Biochemist: What are we starting from, and how does it sit?

The target is a Bacteroidota tetratricopeptide repeat protein: MSSRLEKLQAFLQENPTDAFLIFALAKEFEKTGDQSRAAAQYEKLVREIPDYVGTYYHFGKLLESMGQAEQAIQMYQAGMEIAKTQGDQHAFSELAGAKLGLTDD

The starting binder is a nanobody, numbered sequentially: QLQLVETGGGLVKPGGSLRLSCVVSGFTSRYYLYAWVRQAPGKELEWVSSITSSSGNTYYEDSVKGRFTISTDNAKNTLYLQMSSLKPEDTAVYYCARLDDMDFDYDYWGQGTQVTVSS

Co-folded model of the target and the binder:
């Protein structure tokens, strides 16, 4: 277990609903190959903090790696709407590119 | 590209105080974590403190709790570390660092500022 994972878990004991920390924990689970725990953290973000735009790109990529392309497209589309509302053109462009890569037949 | 520049280091007596600043410029995502990290001569990097953008929650290494305070001034794009009750073992180069959710695999680092605590 990485030292970053241990620190993130300790920080989350102090503040269980900190969006960036939940996101960072999901990324650490991905690094260690624990896709199901990673997905659970992203699902928590979508449910509880839906305006956290970083969720949608990274969860979409995880869903792709799990063979769930249709759900990944839905995540990218949802994230594009959030990014547009927030005026975050960088996030919008990354999400649009990821979505296009899956819908280009 | 993000650039981070630290200032405020110097020589201070034990028990003294300093405030470090880190001015951030360039592209900023909405969600990120700032950290202060230090390296004493001949030692490995040691995490000191962090603050998240989403909530403003703060986190501290045990050895600095109650003595150091991390904060931000978003209007000035500036990160601070208020250090008090300084000890010789706090002597180090202090770096500010930032981790963005959209560039999560890349850490952005400043050049560092020297803090020396000595009689």
């Amino acid at each position: 277990m990485s030292s970053r994972l241990e620190k993130l878990q300790a920080f989350l004991q102090e503040n269980p609903t900190d969006a960036f920390l939940i996101f960072a924990l999901a990324k650490e689970f991905e690094k260690t190959g624990d896709q199901s725990r990673a997905a659970a953290q992203y699902e928590k973000l979508v449910r509880e903090i839906p305006d956290y735009v970083g969720t949608y790109y990274h969860f979409g990529k995880l869903l792709e790696s799990m063979g769930q392309a249709e759900q990944a497209i839905q995540m990218y589309q949802a994230g594009m709407e959030i990014a547009k509302t927030q005026g975050d053109q960088h996030a919008f462009s990354e999400l649009a590119g990821a979505k296009l890569g899956l819908t280009d037949d | 590209q993000l650039q981070l520049v630290e200032t405020g280091g110097g020589l201070v007596k034990p028990g003294g105080s300093l405030r470090l600043s880190c001015v951030v410029s360039g592209f900023t995502s909405r969600y990120y974590l700032y950290a202060w990290v230090r390296q004493a001569p001949g030692k490995e990097l040691e995490w000191v403190s962090s603050i998240t953008s989403s909530s403003g929650n703060t986190y501290y290494e045990d050895s600095v709790k109650g003595r150091f305070t991390i904060s931000t001034d978003n209007a000035k794009n500036t990160l601070y570390l208020q250090m008090s009750s300084l000890k010789p073992e706090d002597t180090a180069v202090y770096y500010c660092a930032r981790l963005d959710d959209m560039d999560f695999d890349y850490d952005y680092w400043g050049q560092g500022t020297q803090v020396t605590v000595s009689s």

Structural biologist: It has no reliable placement on the target, so its contacts are unknown. All structures and outcomes here are predictions, with no measured affinities behind them.

Biochemist: What is the effect of changing the binder's F to L at position 27 and R to K at position 30?

Structural biologist: Neutral, as predicted. These CDR1 changes preserve a hydrophobic side chain and a positive charge, and the placement stays uncertain. The start remains our working design.

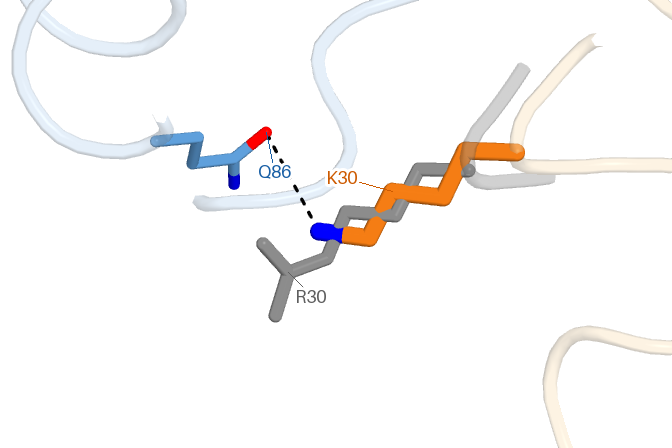
R to K at position 30 with target Q86, showing the old side chain gray, the new orange and the target blue. Throughout, dashed lines are the polar contacts of just the one model drawn; the text goes by what most predictions agree on, which may be fewer bonds.

Biochemist: Is Y to N at position 31 with Y to W at position 59 favourable?

Structural biologist: Neither favourable nor harmful to predicted binding. CDR1 loses a ring and CDR2 gains a larger one, without settling the binder.

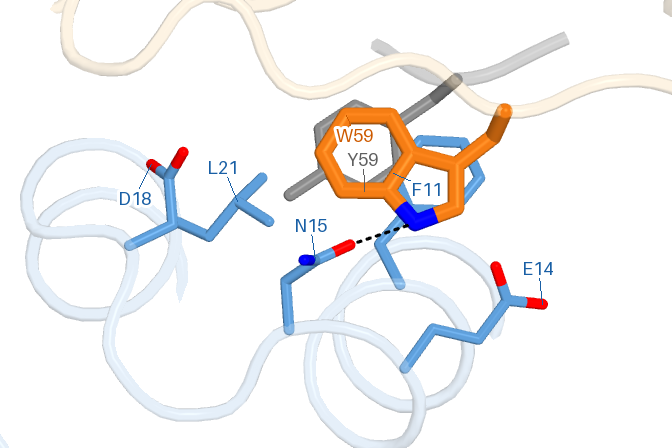
Y to W at position 59, with target F11, N15 and D18.

Biochemist: Does Y to G at position 31 with D to G at position 100 make it stick better?

Structural biologist: No, modelled binding worsens. Glycines may loosen CDR1 and CDR3, though neither change can be blamed individually.

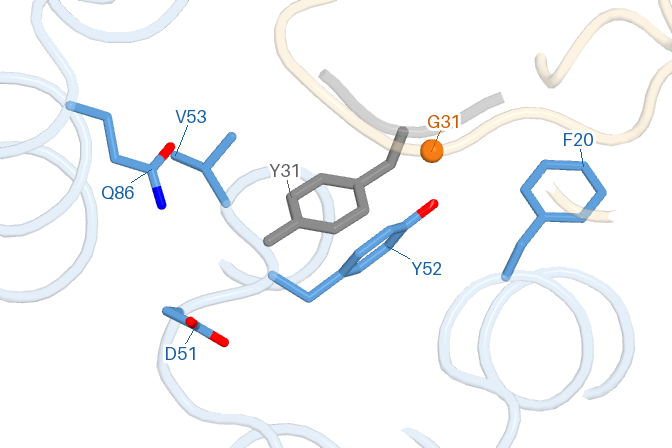
Y to G at position 31, with target F20, D51 and Y52.

Biochemist: Would Y to L at position 31 with F to L at position 104 be an upgrade?

Structural biologist: No, a predicted downgrade. Leucine keeps both sites hydrophobic but lacks a flat aromatic face, which might matter at either.

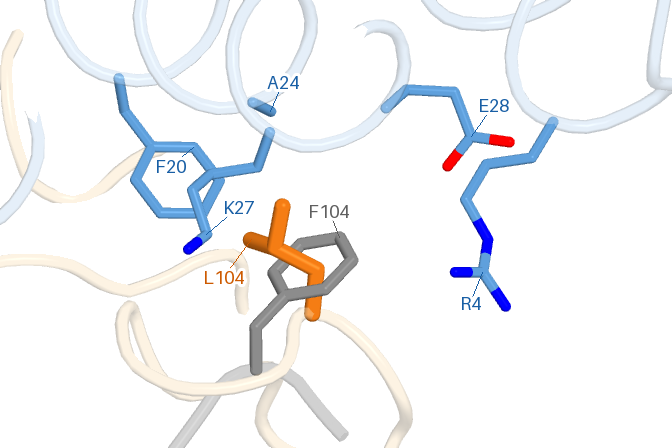
F to L at position 104, the old binder overlaid on the new pose, with target F20, A24 and K27.

Biochemist: Does R to N at position 30 weaken or strengthen the association?

Structural biologist: It is expected to do neither, suggesting this CDR1 charge contributes little in the starting design.

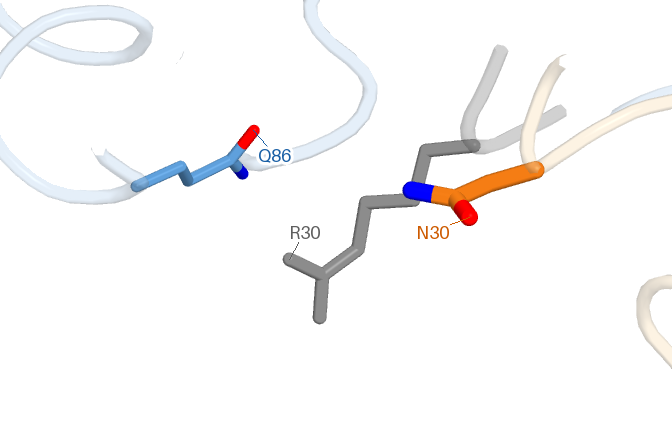
R to N at position 30, with target Q86.

Biochemist: What happens with F to W at position 27?

Structural biologist: Computed binding stays put. The larger ring makes no consistent contact with the target, which may be why.

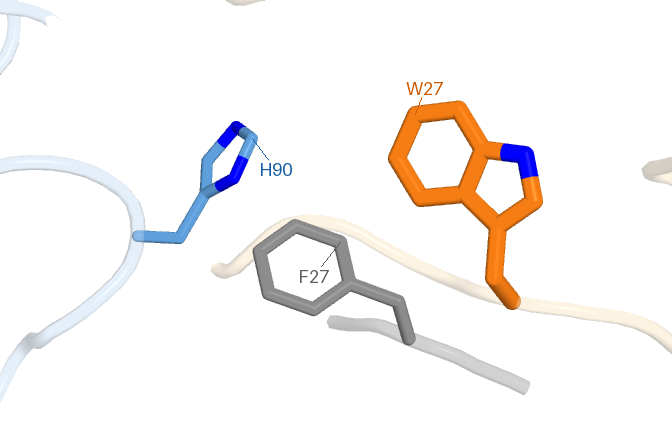
F to W at position 27, with target H90.

Biochemist: What is the effect of Y to F at position 59 with D to T at position 101?

Structural biologist: Negative, by prediction. CDR2 loses a hydroxyl and CDR3 a carboxylate, but without a dependable placement I cannot say which matters.

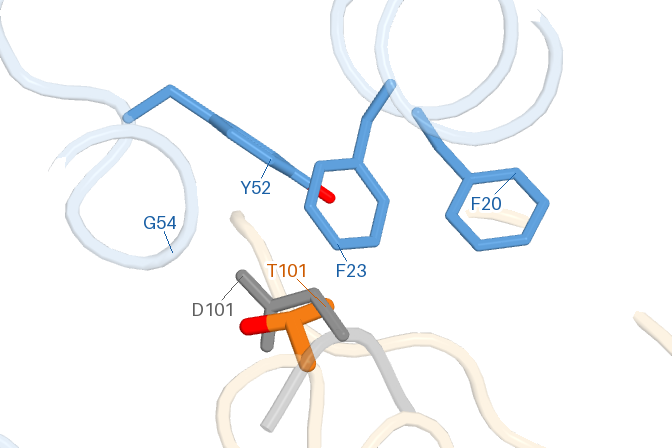
D to T at position 101, with target F23, Y52 and G54.

Biochemist: Is L to M at position 33 with L to G at position 99 favourable?

Structural biologist: No, it is modelled as unfavourable. Replacing branched leucines with flexible methionine in CDR1 and glycine in CDR3 could cost packing or loop stability.

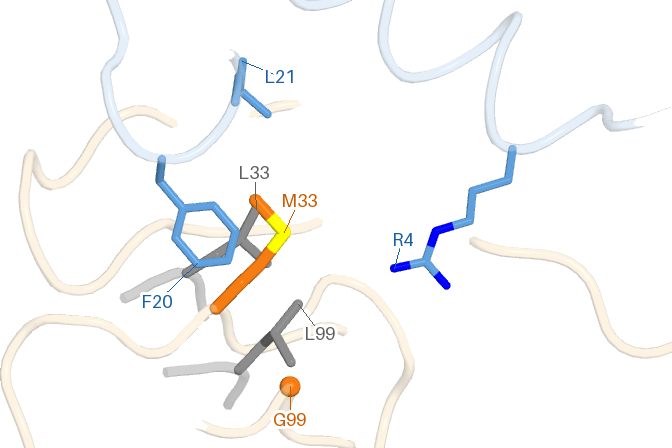
L to M at position 33 and L to G at position 99, with target R4, F20 and L21.

Biochemist: Does Y to N at position 31 with S to G at position 54 improve binding?

Structural biologist: No, predicted binding stays roughly where it was. Trimming these CDR1 and CDR2 side chains leaves the interface undefined.

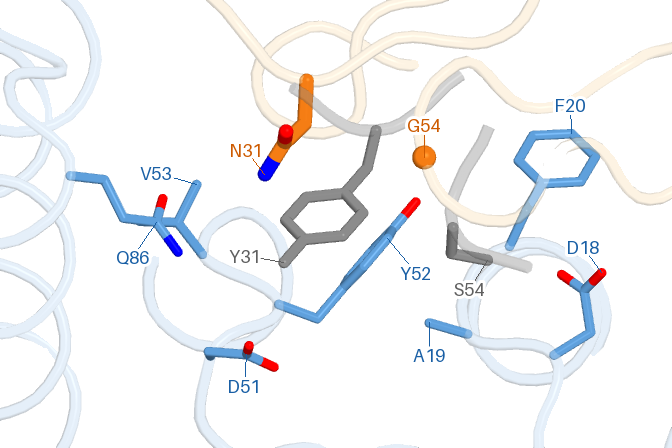
Y to N at position 31 and S to G at position 54, with target A19 and Y52.

Biochemist: Would D to N at position 101 with M to F at position 102 be an upgrade?

Structural biologist: No, a computed downgrade. CDR3 loses a charge and gains a rigid ring, and either could be responsible.

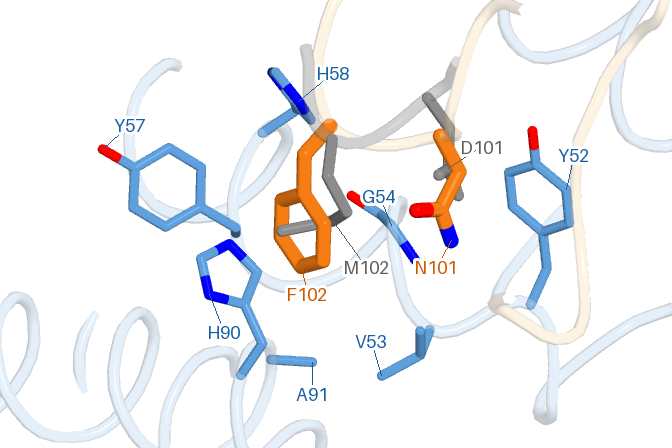
D to N at position 101 and M to F at position 102, with target Y57 and H58.

Biochemist: Does L to Y at position 33 weaken or strengthen the association?

Structural biologist: It weakens it in the prediction. Tyrosine may be too bulky or polar for this CDR1 site, though no contacts confirm that.

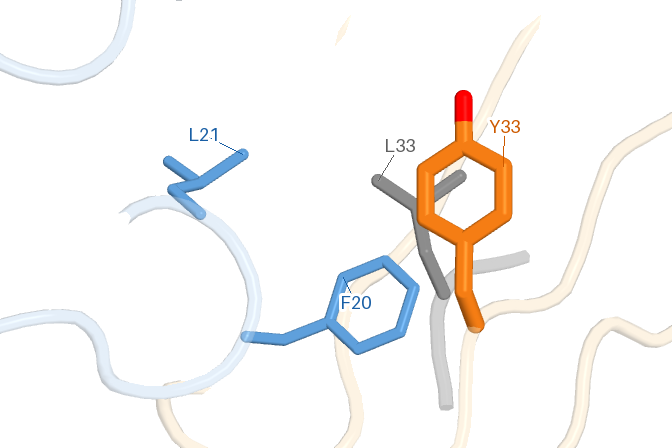
L to Y at position 33, with target F20 and L21.

Biochemist: What happens with F to W at position 27 plus R to K at position 30?

Structural biologist: Expected binding stays put. CDR1 retains its aromatic and positive character, and the binder remains unsettled.

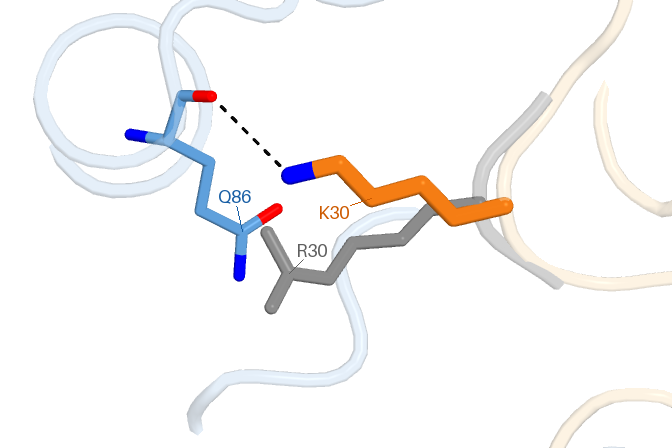
R to K at position 30, with target Q86.

Biochemist: And the effect of Y to F at position 31 with Y to M at position 59?

Structural biologist: Predicted to be neutral. Neither tyrosine hydroxyl seems essential to the start, which is still the working design.

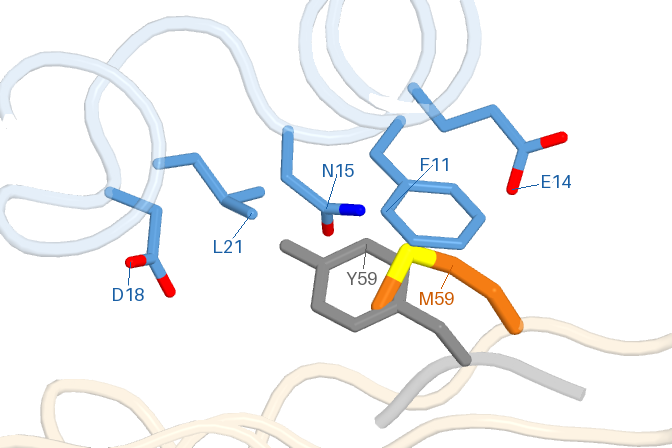
Y to M at position 59, with target F11, N15 and D18.

Biochemist: Is Y to N at position 31 with S to H at position 54 favourable?

Structural biologist: Yes, favourable for predicted binding, and the binder now takes a definite position. Its N31 rests against target Y52, while H54 meets target A19 and Y52.

The candidate pairing N31 with G54 gains nothing, so histidine makes the difference between them, plausibly by offering a ring to those nonpolar surfaces. Whether it needs N31 is unknown. Both changes enter the working design.

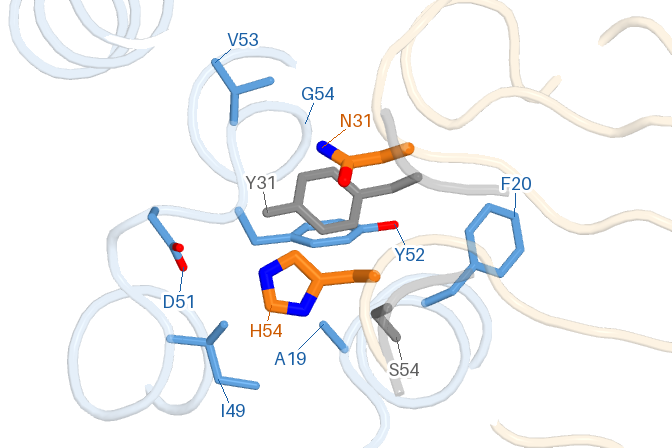
Y to N at position 31 and S to H at position 54, with target A19 and Y52.

Biochemist: Does F to Y at position 104 make it stick better?

Structural biologist: Yes, modelled binding improves. In CDR3, F104 lies against target F20, F23, A24 and K27. Y104 keeps the last three, leaves F20, reaches K31 and hydrogen-bonds to E28. A hydroxyl-tipped ring probably suits this helix, where a hydrophobic surface gives way to charged residues.

Elsewhere, binder T52 meets target L21, binder Y59 meets target E14, and binder D107 forms a salt bridge with target R4. Binder N57 loses its hydrogen bond to target N15, and binder D101 loses contact with target Y52 and its bond to the G54 backbone. The gain may therefore reflect a wider adjustment. Y104 carries forward.

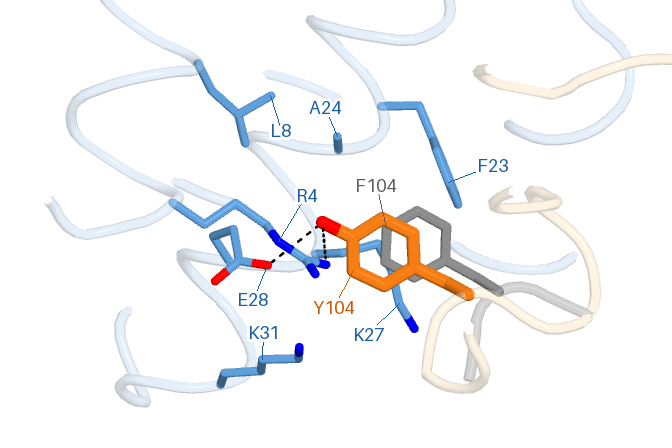
F to Y at position 104, with target F23, A24, K27, E28 and K31.

Biochemist: Would D to P at position 100 with Y to F at position 104 be an upgrade?

Structural biologist: No, a large predicted downgrade. Beforehand, binder D100 only grazes target F20, while Y104 lies along the helix and bonds to target E28. Afterwards, the binder cannot be reliably placed.

Losing the hydroxyl probably costs something, but the previous working design holds its position with F104. That implicates proline, which may distort CDR3 by restricting its backbone. Neither change is kept.

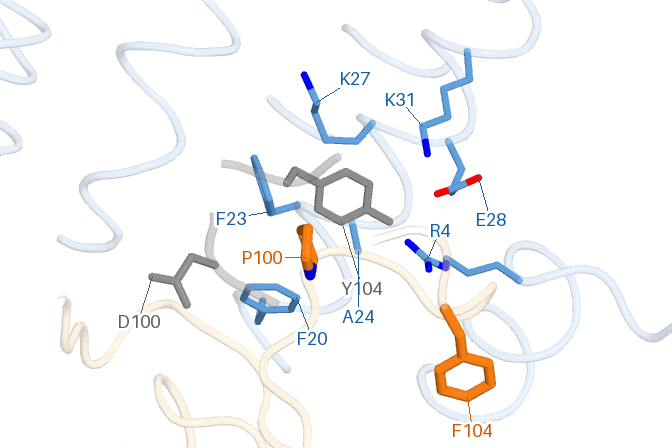
D to P at position 100 and Y to F at position 104, overlaid on the earlier design's pose, with target F20 and E28.

Biochemist: Does T to K at position 58 with D to E at position 101 weaken or strengthen the association?

Structural biologist: It strengthens the computed association. Binder position 58, in CDR2, makes no lasting target contact with either side chain. Binder D101 touches target F23 and hydrogen-bonds through its backbone to target H58, whereas E101 packs against both. Its extra reach may help, but the two changes are not separated.

Meanwhile, binder S50 gains contact with target F11, and binder L99 with target R4. Binder Y104 leaves target F23 but bonds to the A24 backbone, and binder R30 loses its bond to the backbone of target Q86. Both changes are kept.

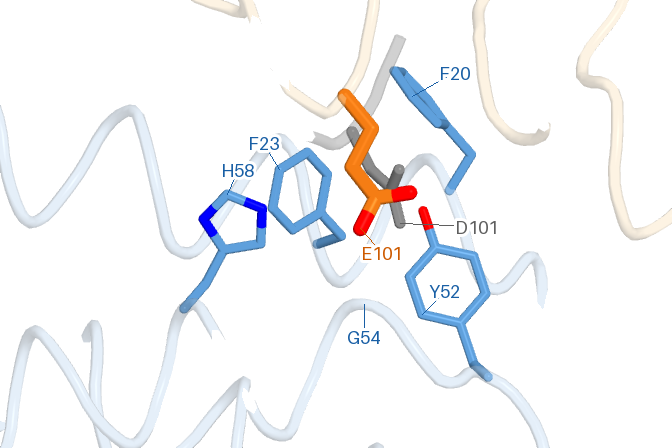
D to E at position 101, with target F23 and H58.

Biochemist: Which candidate comes out best overall?

Structural biologist: The one carrying N31, H54, K58, E101 and Y104. It is predicted to bind far better than the start, with moderate confidence in its interface.

Its sequence is: QLQLVETGGGLVKPGGSLRLSCVVSGFTSRNYLYAWVRQAPGKELEWVSSITSHSGNKYYEDSVKGRFTISTDNAKNTLYLQMSSLKPEDTAVYYCARLDEMDYDYDYWGQGTQVTVSS

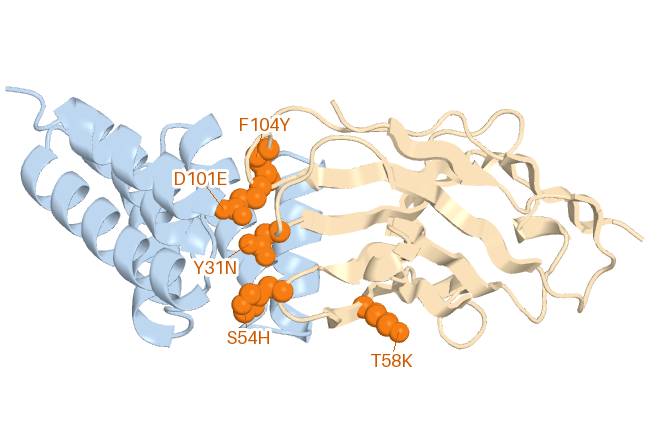
The final complex, with the target pale blue, the binder pale orange and side chains that differ from the start as orange spheres.

Biochemist: So what does this target want from a binder?

Structural biologist: The predictions favor hydrophobic packing bordered by polar partners. Binder L33 and L99 cover target F20, while W47, S50 and Y59 cover target F11. Binder T52, S55, N57 and Y59 hydrogen-bond to target D18, and salt bridges join binder R30 to target D88 and binder D107 to target R4.

The clearest preferences are histidine at 54, against target A19 and Y52, and tyrosine at 104, reaching target E28. Asparagine at 31, lysine at 58 and glutamate at 101 are supported only in combination.

The predictions argue against proline at 100 and tyrosine at 33. More tentatively, since these changes come paired, they discourage glycine at 99 or 100, removing the acid at 101 and losing the ring at 104.